# A nanobody against a Streptomyces DUF2867 protein

A tyrosine on a β-strand, offering both an aromatic face and a hydrogen-bonding hydroxyl, was the landmark of this site. Around it lay histidines, phenylalanines and the greasy side chains of nearby helices. Together they formed a largely hydrophobic surface on our target, a DUF2867 domain-containing protein from Streptomyces.

The target: MDATEIPTLPFIDEHTTTVEANAAAVWRELDALMHGARGFRVAVSTPGHELALVGHHPFSTYALIFHLDEATSGHTRLTAQTRARFPGRAGTLYRRLVIGTGGHALVVRHMLRRVRKRAPQGRGELRDQPPPTCRQSTT

The starting nanobody: QVQLVESGGGLVQPGGSLRLSCAASRSISSIIGVGWYRQAPGKERESVASHLVLGVTIYADSVKGRFTISRDNAKNTVYLQMNSLKPEDTAVYYCTTYLGVFLFDSWGQGTQVTVSS

None of these binders was ever made or assayed; structures and binding effects alike are computed predictions. Residues are numbered sequentially along each chain, without an antibody numbering scheme.

At the start, the binder's CDR3 loop lay across that tyrosine, the target's Tyr62, while CDR1 and CDR2 met the target's Phe59, Tyr94, Leu97 and Val98. Each design was built on and compared with the best so far, which we'll call the reference.

## Design 1: Leu99Met, Phe102Leu and Phe104Val

We begin in CDR3. The binder's Leu99 touched the target's Val107, Phe102 sat in a target pocket lined by Phe40, Tyr62, Leu64, Thr82, His104 and Met111, and Phe104 lay against the target's Ala37, Phe40 and Met111.

Predicted binding was weaker. Leu102 reached only the target's Tyr62 and His104, while Met99 and Val104 merely grazed the surface. Lost hydrophobic packing probably mattered, though the blame could not be divided among the changes.

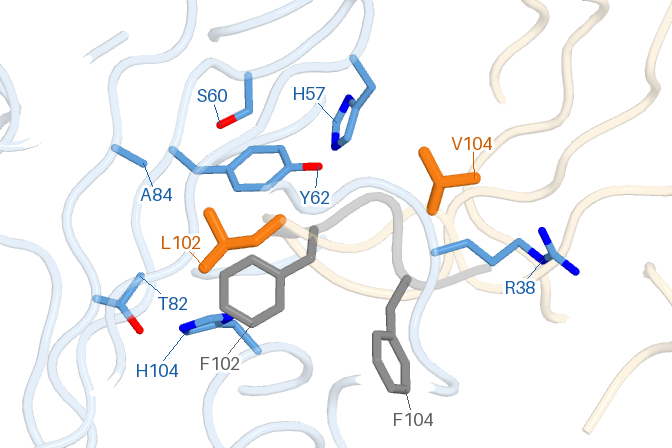
Phe102Leu and Phe104Val near the target's Arg38, Tyr62 and His104, with old side chains gray, new ones orange and target residues blue. Only one of the repeated predictions is pictured each time, with dashes for its possible hydrogen bonds; some don't hold up in repeat predictions, and the text doesn't count them.

## Design 2: Ser50Gln, Val53Trp and Phe102Trp

Here the binder's side chains grew. Ser50 had touched the target's Phe59, Val53 its Leu97, and Phe102 the pocket.

The result was weaker predicted binding. Gln50 still met Phe59, and Trp53 added packing and a hydrogen bond to the target's Leu97 backbone. Trp102 stayed in the pocket, but the binder's Leu103 lost its backbone hydrogen bonds to the target's Gly39 and Tyr62. Perhaps the larger ring displaced the loop.

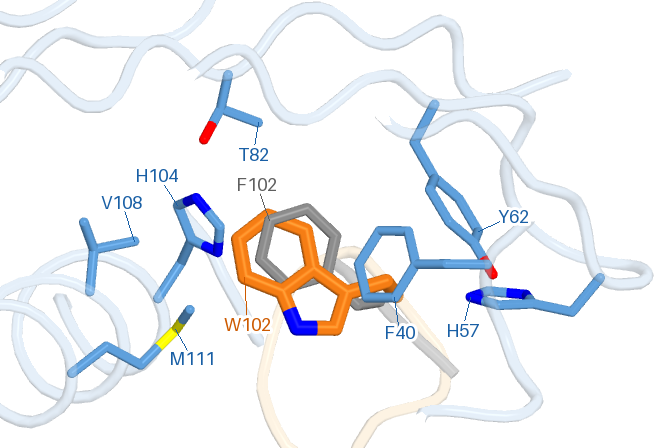
Phe102Trp among the target's Phe40, Tyr62, His104 and Val108.

## Design 3: Ile32Asp

In CDR1, an acid replaced Ile32, which had rested on the target's Tyr94 and Val98.

Predicted binding was stronger, and this became the reference. Asp32 made no lasting contact, while the binder's Val101 traded the target's Thr82 for its Ile99. Those contacts did not readily explain the gain.

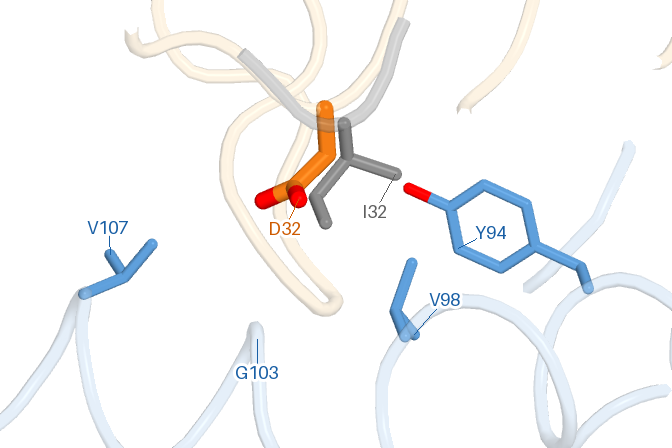
Ile32Asp beside the target's Tyr94 and Val98.

## Design 4: Phe102Ile

The binder's Phe102, lying against the target's Phe40, Tyr62 and their neighbors, became isoleucine, also hydrophobic but branched near the backbone.

This made predicted binding much weaker, and the nanobody could no longer be placed reliably. Hydrophobicity alone apparently could not replace the reach and flat face of the ring.

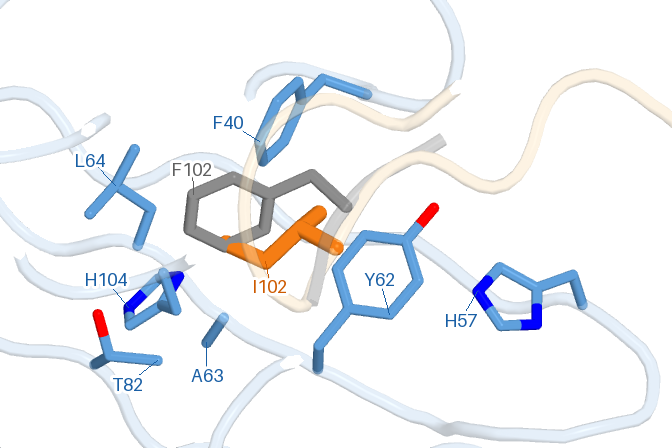
Phe102Ile with the target's Phe40, Tyr62 and Leu64.

## Design 5: Gly100Met

The binder's Gly100, whose backbone hydrogen-bonded to the target's Tyr94, acquired a long side chain.

Predicted binding came out weaker. Met100 kept that bond and packed against the target's Val98, Gly103, His104 and Val107, but the binder's Val101 lost its backbone bond to His104. The extra packing may have come at the cost of a loop shape that glycine allowed.

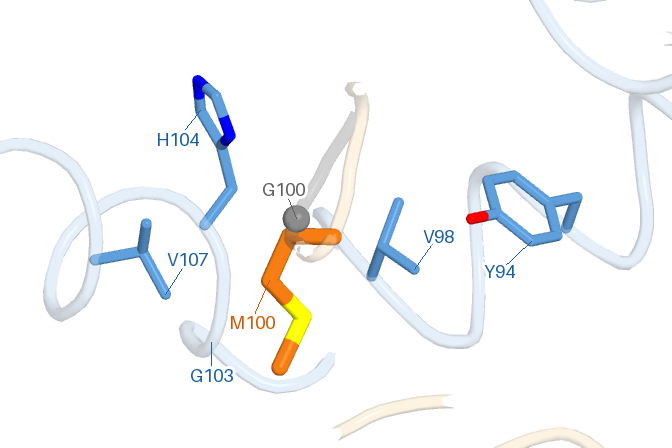
Gly100Met near the target's Tyr94, Val98, His104 and Val107.

## Design 6: Gly100Met and Phe102Ile

These changes now came together, replacing the glycine bonded to the target's Tyr94 and the ring in its pocket.

Much weaker predicted binding followed, with no dependable model of the complex. Methionine evidently did not make up for the missing ring.

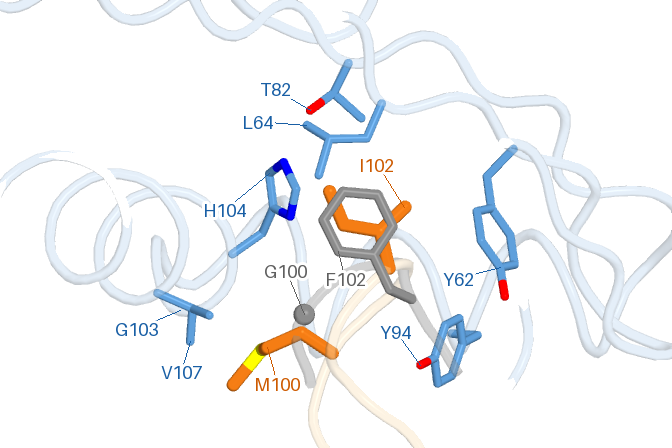
Phe102Ile and Gly100Met with the target's Tyr62, Tyr94 and His104.

## Design 7: Phe102Leu and Ser106Thr

Leucine replaced the binder's Phe102 in the pocket, and threonine replaced its Ser106, which had leaned on the target's Arg38.

For this pair, predicted binding was much weaker. The binder's placement was too uncertain to read contacts from, and this design alone could not separate the two changes.

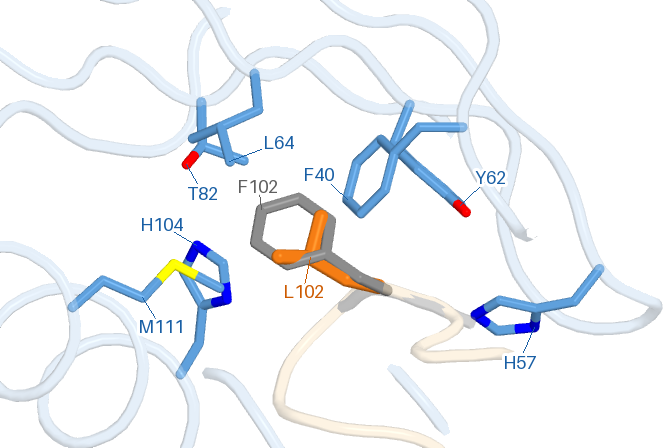
Phe102Leu with the target's Phe40, Tyr62 and Met111.

## Design 8: Phe102Leu

Now the leucine came alone, replacing the binder's ring beside the target's Tyr62 and Leu64.

Predicted binding was again much weaker, without a trustworthy bound structure. This change was therefore enough by itself, probably because leucine underfilled the pocket. Why design 1, which also carried it, suffered less remained unclear.

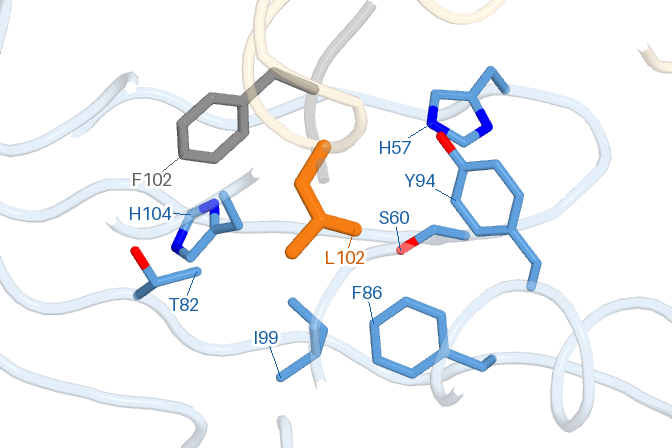
Phe102Leu with the target's His57, Thr82, Phe86 and His104.

## Design 9: Asp32Ile, Leu99Phe and Asp105Thr

Neither of the binder's aspartates at 32 and 105 had held a steady contact, while Leu99 had touched the target's Val107.

Together the changes gave stronger predicted binding and a new reference. The restored Ile32 met the target's Tyr94, Leu97 and Val98, Phe99 stayed on Val107, and Thr105 formed a backbone-to-backbone hydrogen bond with the target's Arg38. That bond may have secured the end of CDR3, although no design tested Asp105Thr alone.

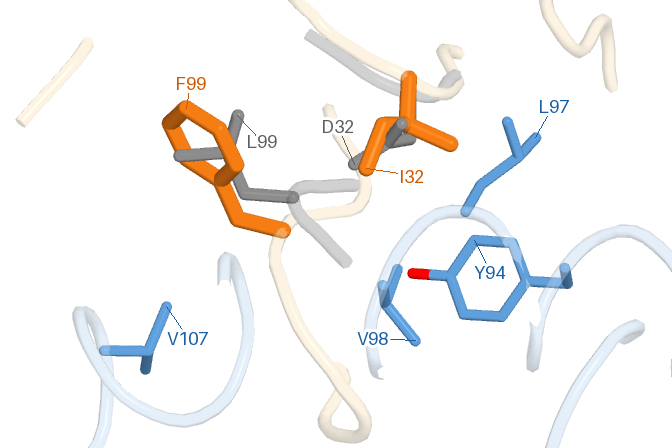
Asp32Ile and Leu99Phe near the target's Tyr94, Leu97, Val98 and Val107, with the old binder laid onto the new pose.

## Design 10: Phe102Ser

A small, polar serine took the place of the binder's Phe102, which had spanned the target's pocket from Phe40 to His104.

Predicted binding became much weaker. Ser102 touched only the target's Phe40 and Tyr62, and the neighboring binder backbone lost hydrogen bonds to the target's Ser60, His104 and Gly39. So the ring probably both filled the pocket and positioned the loop.

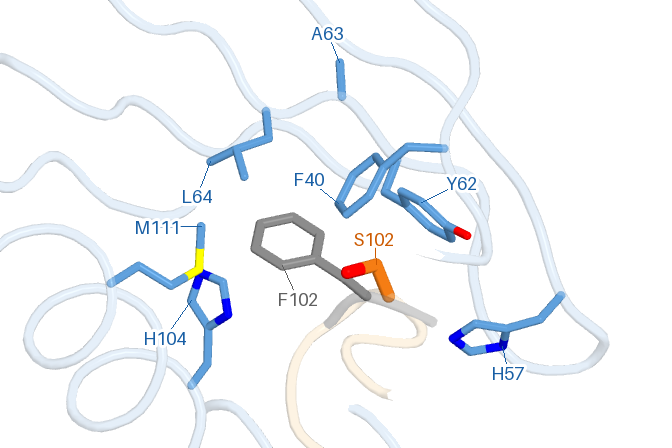
Phe102Ser among the target's Phe40, Tyr62, Leu64 and His104.

## Design 11: Leu103Pro and Ser106Ala

The binder's Leu103 had packed against the target's Gly39 and His57, with backbone hydrogen bonds to Gly39 and Tyr62. Ser106 had just brushed the target's Gly36 and Arg38.

The pair left predicted binding much weaker. Pro103 touched His57 and Tyr62 but made neither bond, and Ala106 had no persistent contact. Proline lacks an amide hydrogen and restricts the backbone, making it the likelier cause.

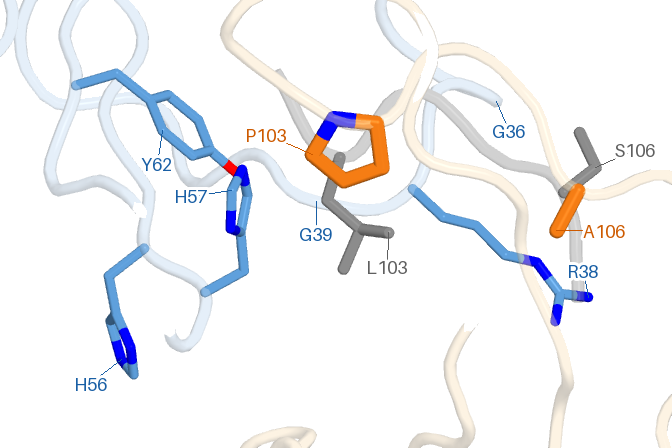
Leu103Pro and Ser106Ala near the target's Arg38, Gly39, His57 and Tyr62.

## Design 12: Ile32Leu, Tyr98Arg and Phe99Ala

In the reference, the binder's Tyr98 lay against the target's His57, Pro58, Phe59 and Tyr94. Ile32 met the target's Tyr94, Leu97 and Val98, and Phe99 its Val107.

Predicted binding was far weaker, and no convincing arrangement emerged. A charge among those rings, or lost bulk at position 99, could have been responsible, but the effects were not separable.

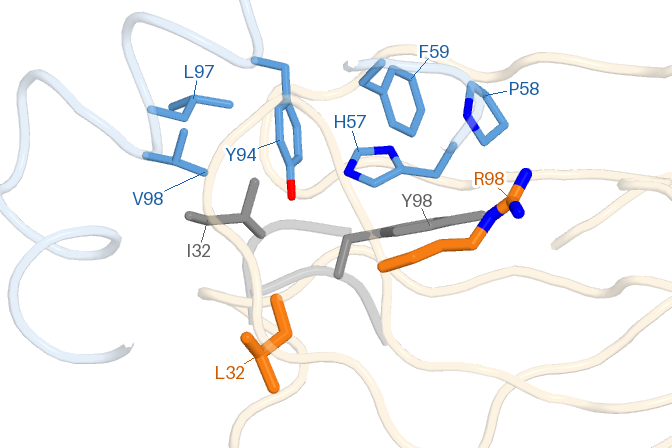
Tyr98Arg and Ile32Leu near the target's His57, Phe59 and Tyr94, with the variant laid onto the earlier design's pose.

## Design 13: Ile58Phe and Val101Trp

The binder's Ile58 had touched the target's Pro58, Phe59 and Ala90. Its Val101 had nestled among the target's Tyr62, Thr82, Phe86 and His104, with backbone hydrogen bonds to His57, Ser60 and His104.

With both aromatics in, predicted binding was much weaker and the binder's position uncertain. Tryptophan plausibly overfilled the space around valine, though Phe58 may have contributed.

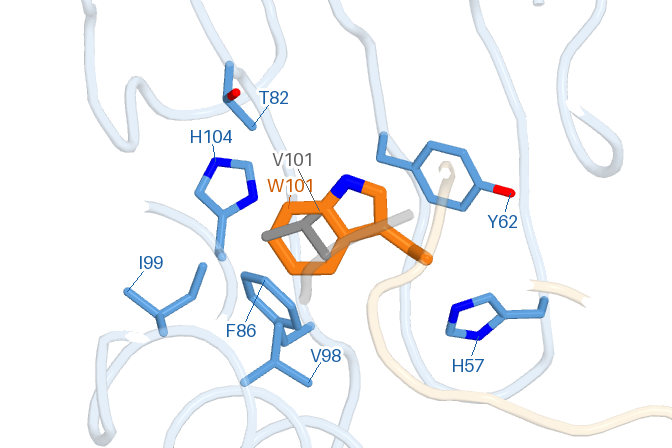
Val101Trp with the target's His57, Tyr62, Phe86 and His104.

## Design 14: Leu52Tyr and Phe104Tyr

Tyrosines replaced the binder's Leu52, which touched the target's Phe59 and Tyr94, and its Phe104, which touched the target's Ala37, Phe40 and Met111.

The outcome was much weaker predicted binding. Both tyrosines kept those partners, yet the binder's Ile32, Ser50 and Ile58 lost the target's Tyr94, Phe59 and Ala90, respectively. Accommodating hydroxyl groups on these greasy patches may have shifted the binder.

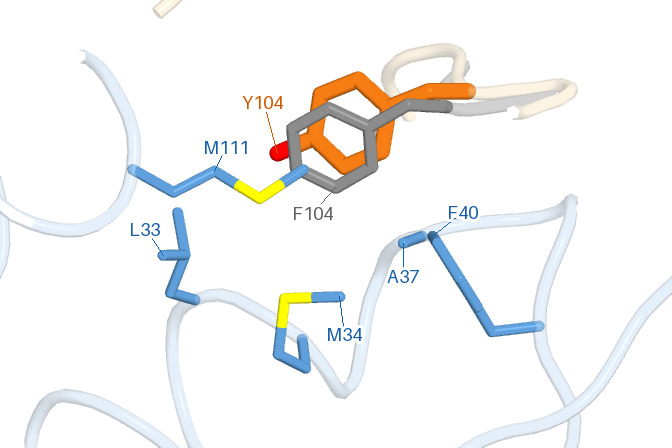
Phe104Tyr beside the target's Met34, Ala37, Phe40 and Met111.

## Design 15: Leu52Met and Phe99Leu

The binder's Leu52, against the target's Phe59 and Tyr94, became methionine. Phe99, on the target's Val107, returned to leucine.

Predicted binding was much stronger, making this the reference. Met52 kept leucine's partners and also reached the target's Ala90, Leu93 and Leu97. Leu99 still met Val107, and Phe102 gained the target's Val108, though some packing elsewhere was lost. Methionine's flexible, unbranched chain probably suited this helical surface, but the credit belonged to the pair.

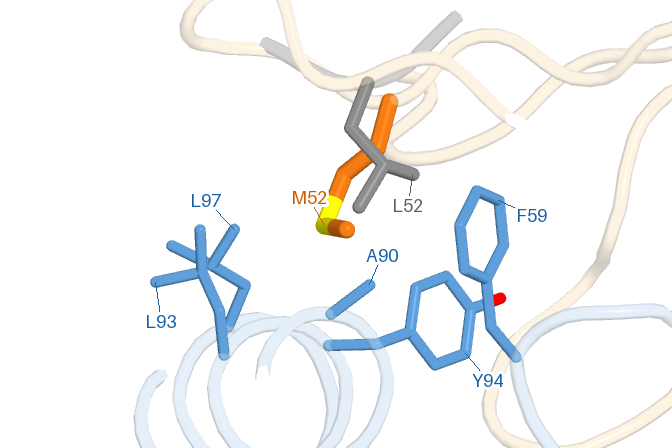
Leu52Met among the target's Phe59, Ala90, Leu93, Tyr94 and Leu97.

## Design 16: Ser50Leu, Gly100Ser and Phe102Val

The binder's Ser50 had rested on the target's Pro58 and Phe59, Gly100 had bonded to the target's Tyr94, and Phe102 had occupied the pocket.

Predicted binding proved far weaker, with no reliable placement. Given the other replacements at 102, the short valine was a likely cause, although the accompanying changes might also have hurt.

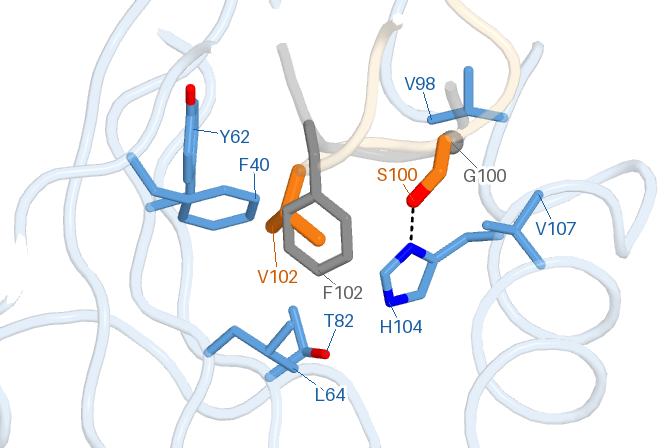
Phe102Val and Gly100Ser with the target's Phe40, Tyr62, His104 and Val107.

## Design 17: Gly33Arg, Ser50Gly and Leu99Arg

Before these changes, the binder's Gly33 skimmed the target's Tyr94, Ser50 met the target's Pro58 and Phe59, and Leu99 covered the target's Val107.

Afterwards, predicted binding was much weaker, and the complex could not be modelled with confidence. Long, charged arginines were probably poor partners for these largely nonpolar spots.

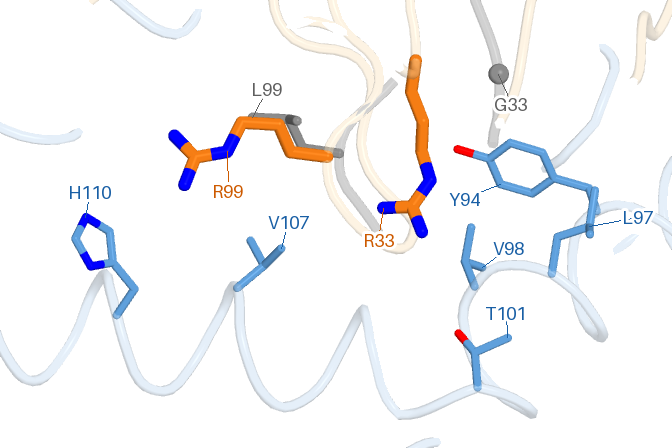
Leu99Arg and Gly33Arg near the target's Tyr94, Val98 and Val107.

## Design 18: Val53Ala and Phe102Leu

Both binder side chains shrank: Val53, in faint contact with the target's Leu97, and Phe102, in the pocket.

Much weaker predicted binding resulted, with no clear bound orientation. That matched Phe102Leu alone, so it told us little about alanine at 53.

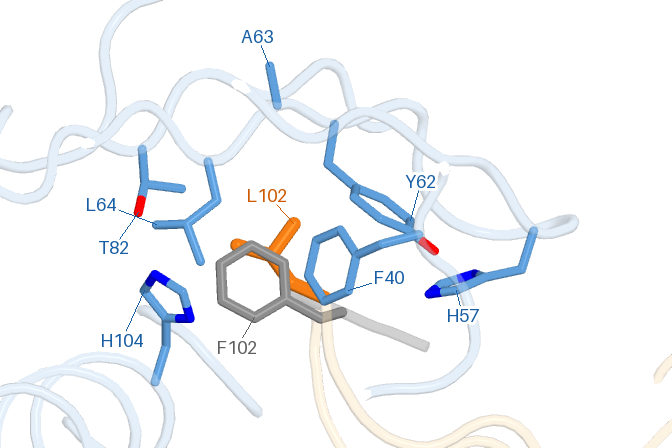
Phe102Leu with the target's Phe40, Tyr62, Leu64 and His104.

## Leu52Met and Asp105Thr: what the target favored

The best overall was design 15: QVQLVESGGGLVQPGGSLRLSCAASRSISSIIGVGWYRQAPGKERESVASHMVLGVTIYADSVKGRFTISRDNAKNTVYLQMNSLKPEDTAVYYCTTYLGVFLFTSWGQGTQVTVSS

Its predicted binding was much stronger than the starting nanobody's, and its interface was modelled with confidence. Since positions 32 and 99 had reverted, only Leu52Met and Asp105Thr distinguished it from the start.

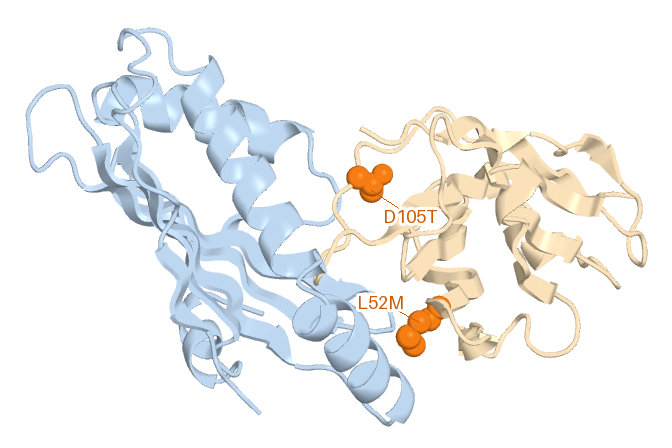
The whole final complex, with the target pale blue, the binder pale orange and the side chains of Leu52Met and Asp105Thr as orange spheres.

So what should we take away? Above all, the predictions favored phenylalanine at binder position 102, in the pocket beside the target's Tyr62. Isoleucine, leucine and serine each made predicted binding much weaker on their own, and designs carrying valine or tryptophan there also lost ground.

Around that ring, they favored a CDR3 with its backbone available for hydrogen bonds: glycine at 100, a compact valine at 101, leucine rather than proline at 103, and threonine at 105, alongside the target's Arg38. They also favored largely nonpolar cover on either side, with the binder's Tyr98 on the target's Phe59, Leu99 on the target's Val107, Phe104 on the target's Phe40 and Met111, and a flexible Met52 along the target helix bearing Leu93 and Leu97. Most of these preferences came from combined changes and were less certain. Binder position 32 did not need to make contact at all.

The things to avoid, by these predictions, were losing the ring at 102 and, more tentatively, crowding 100 or 101, adding charge at 33, 98 or 99, and putting tyrosine at 52 or 104. Extra packing was no guarantee of stronger predicted binding, particularly when it disturbed the backbone hydrogen bonds of CDR3.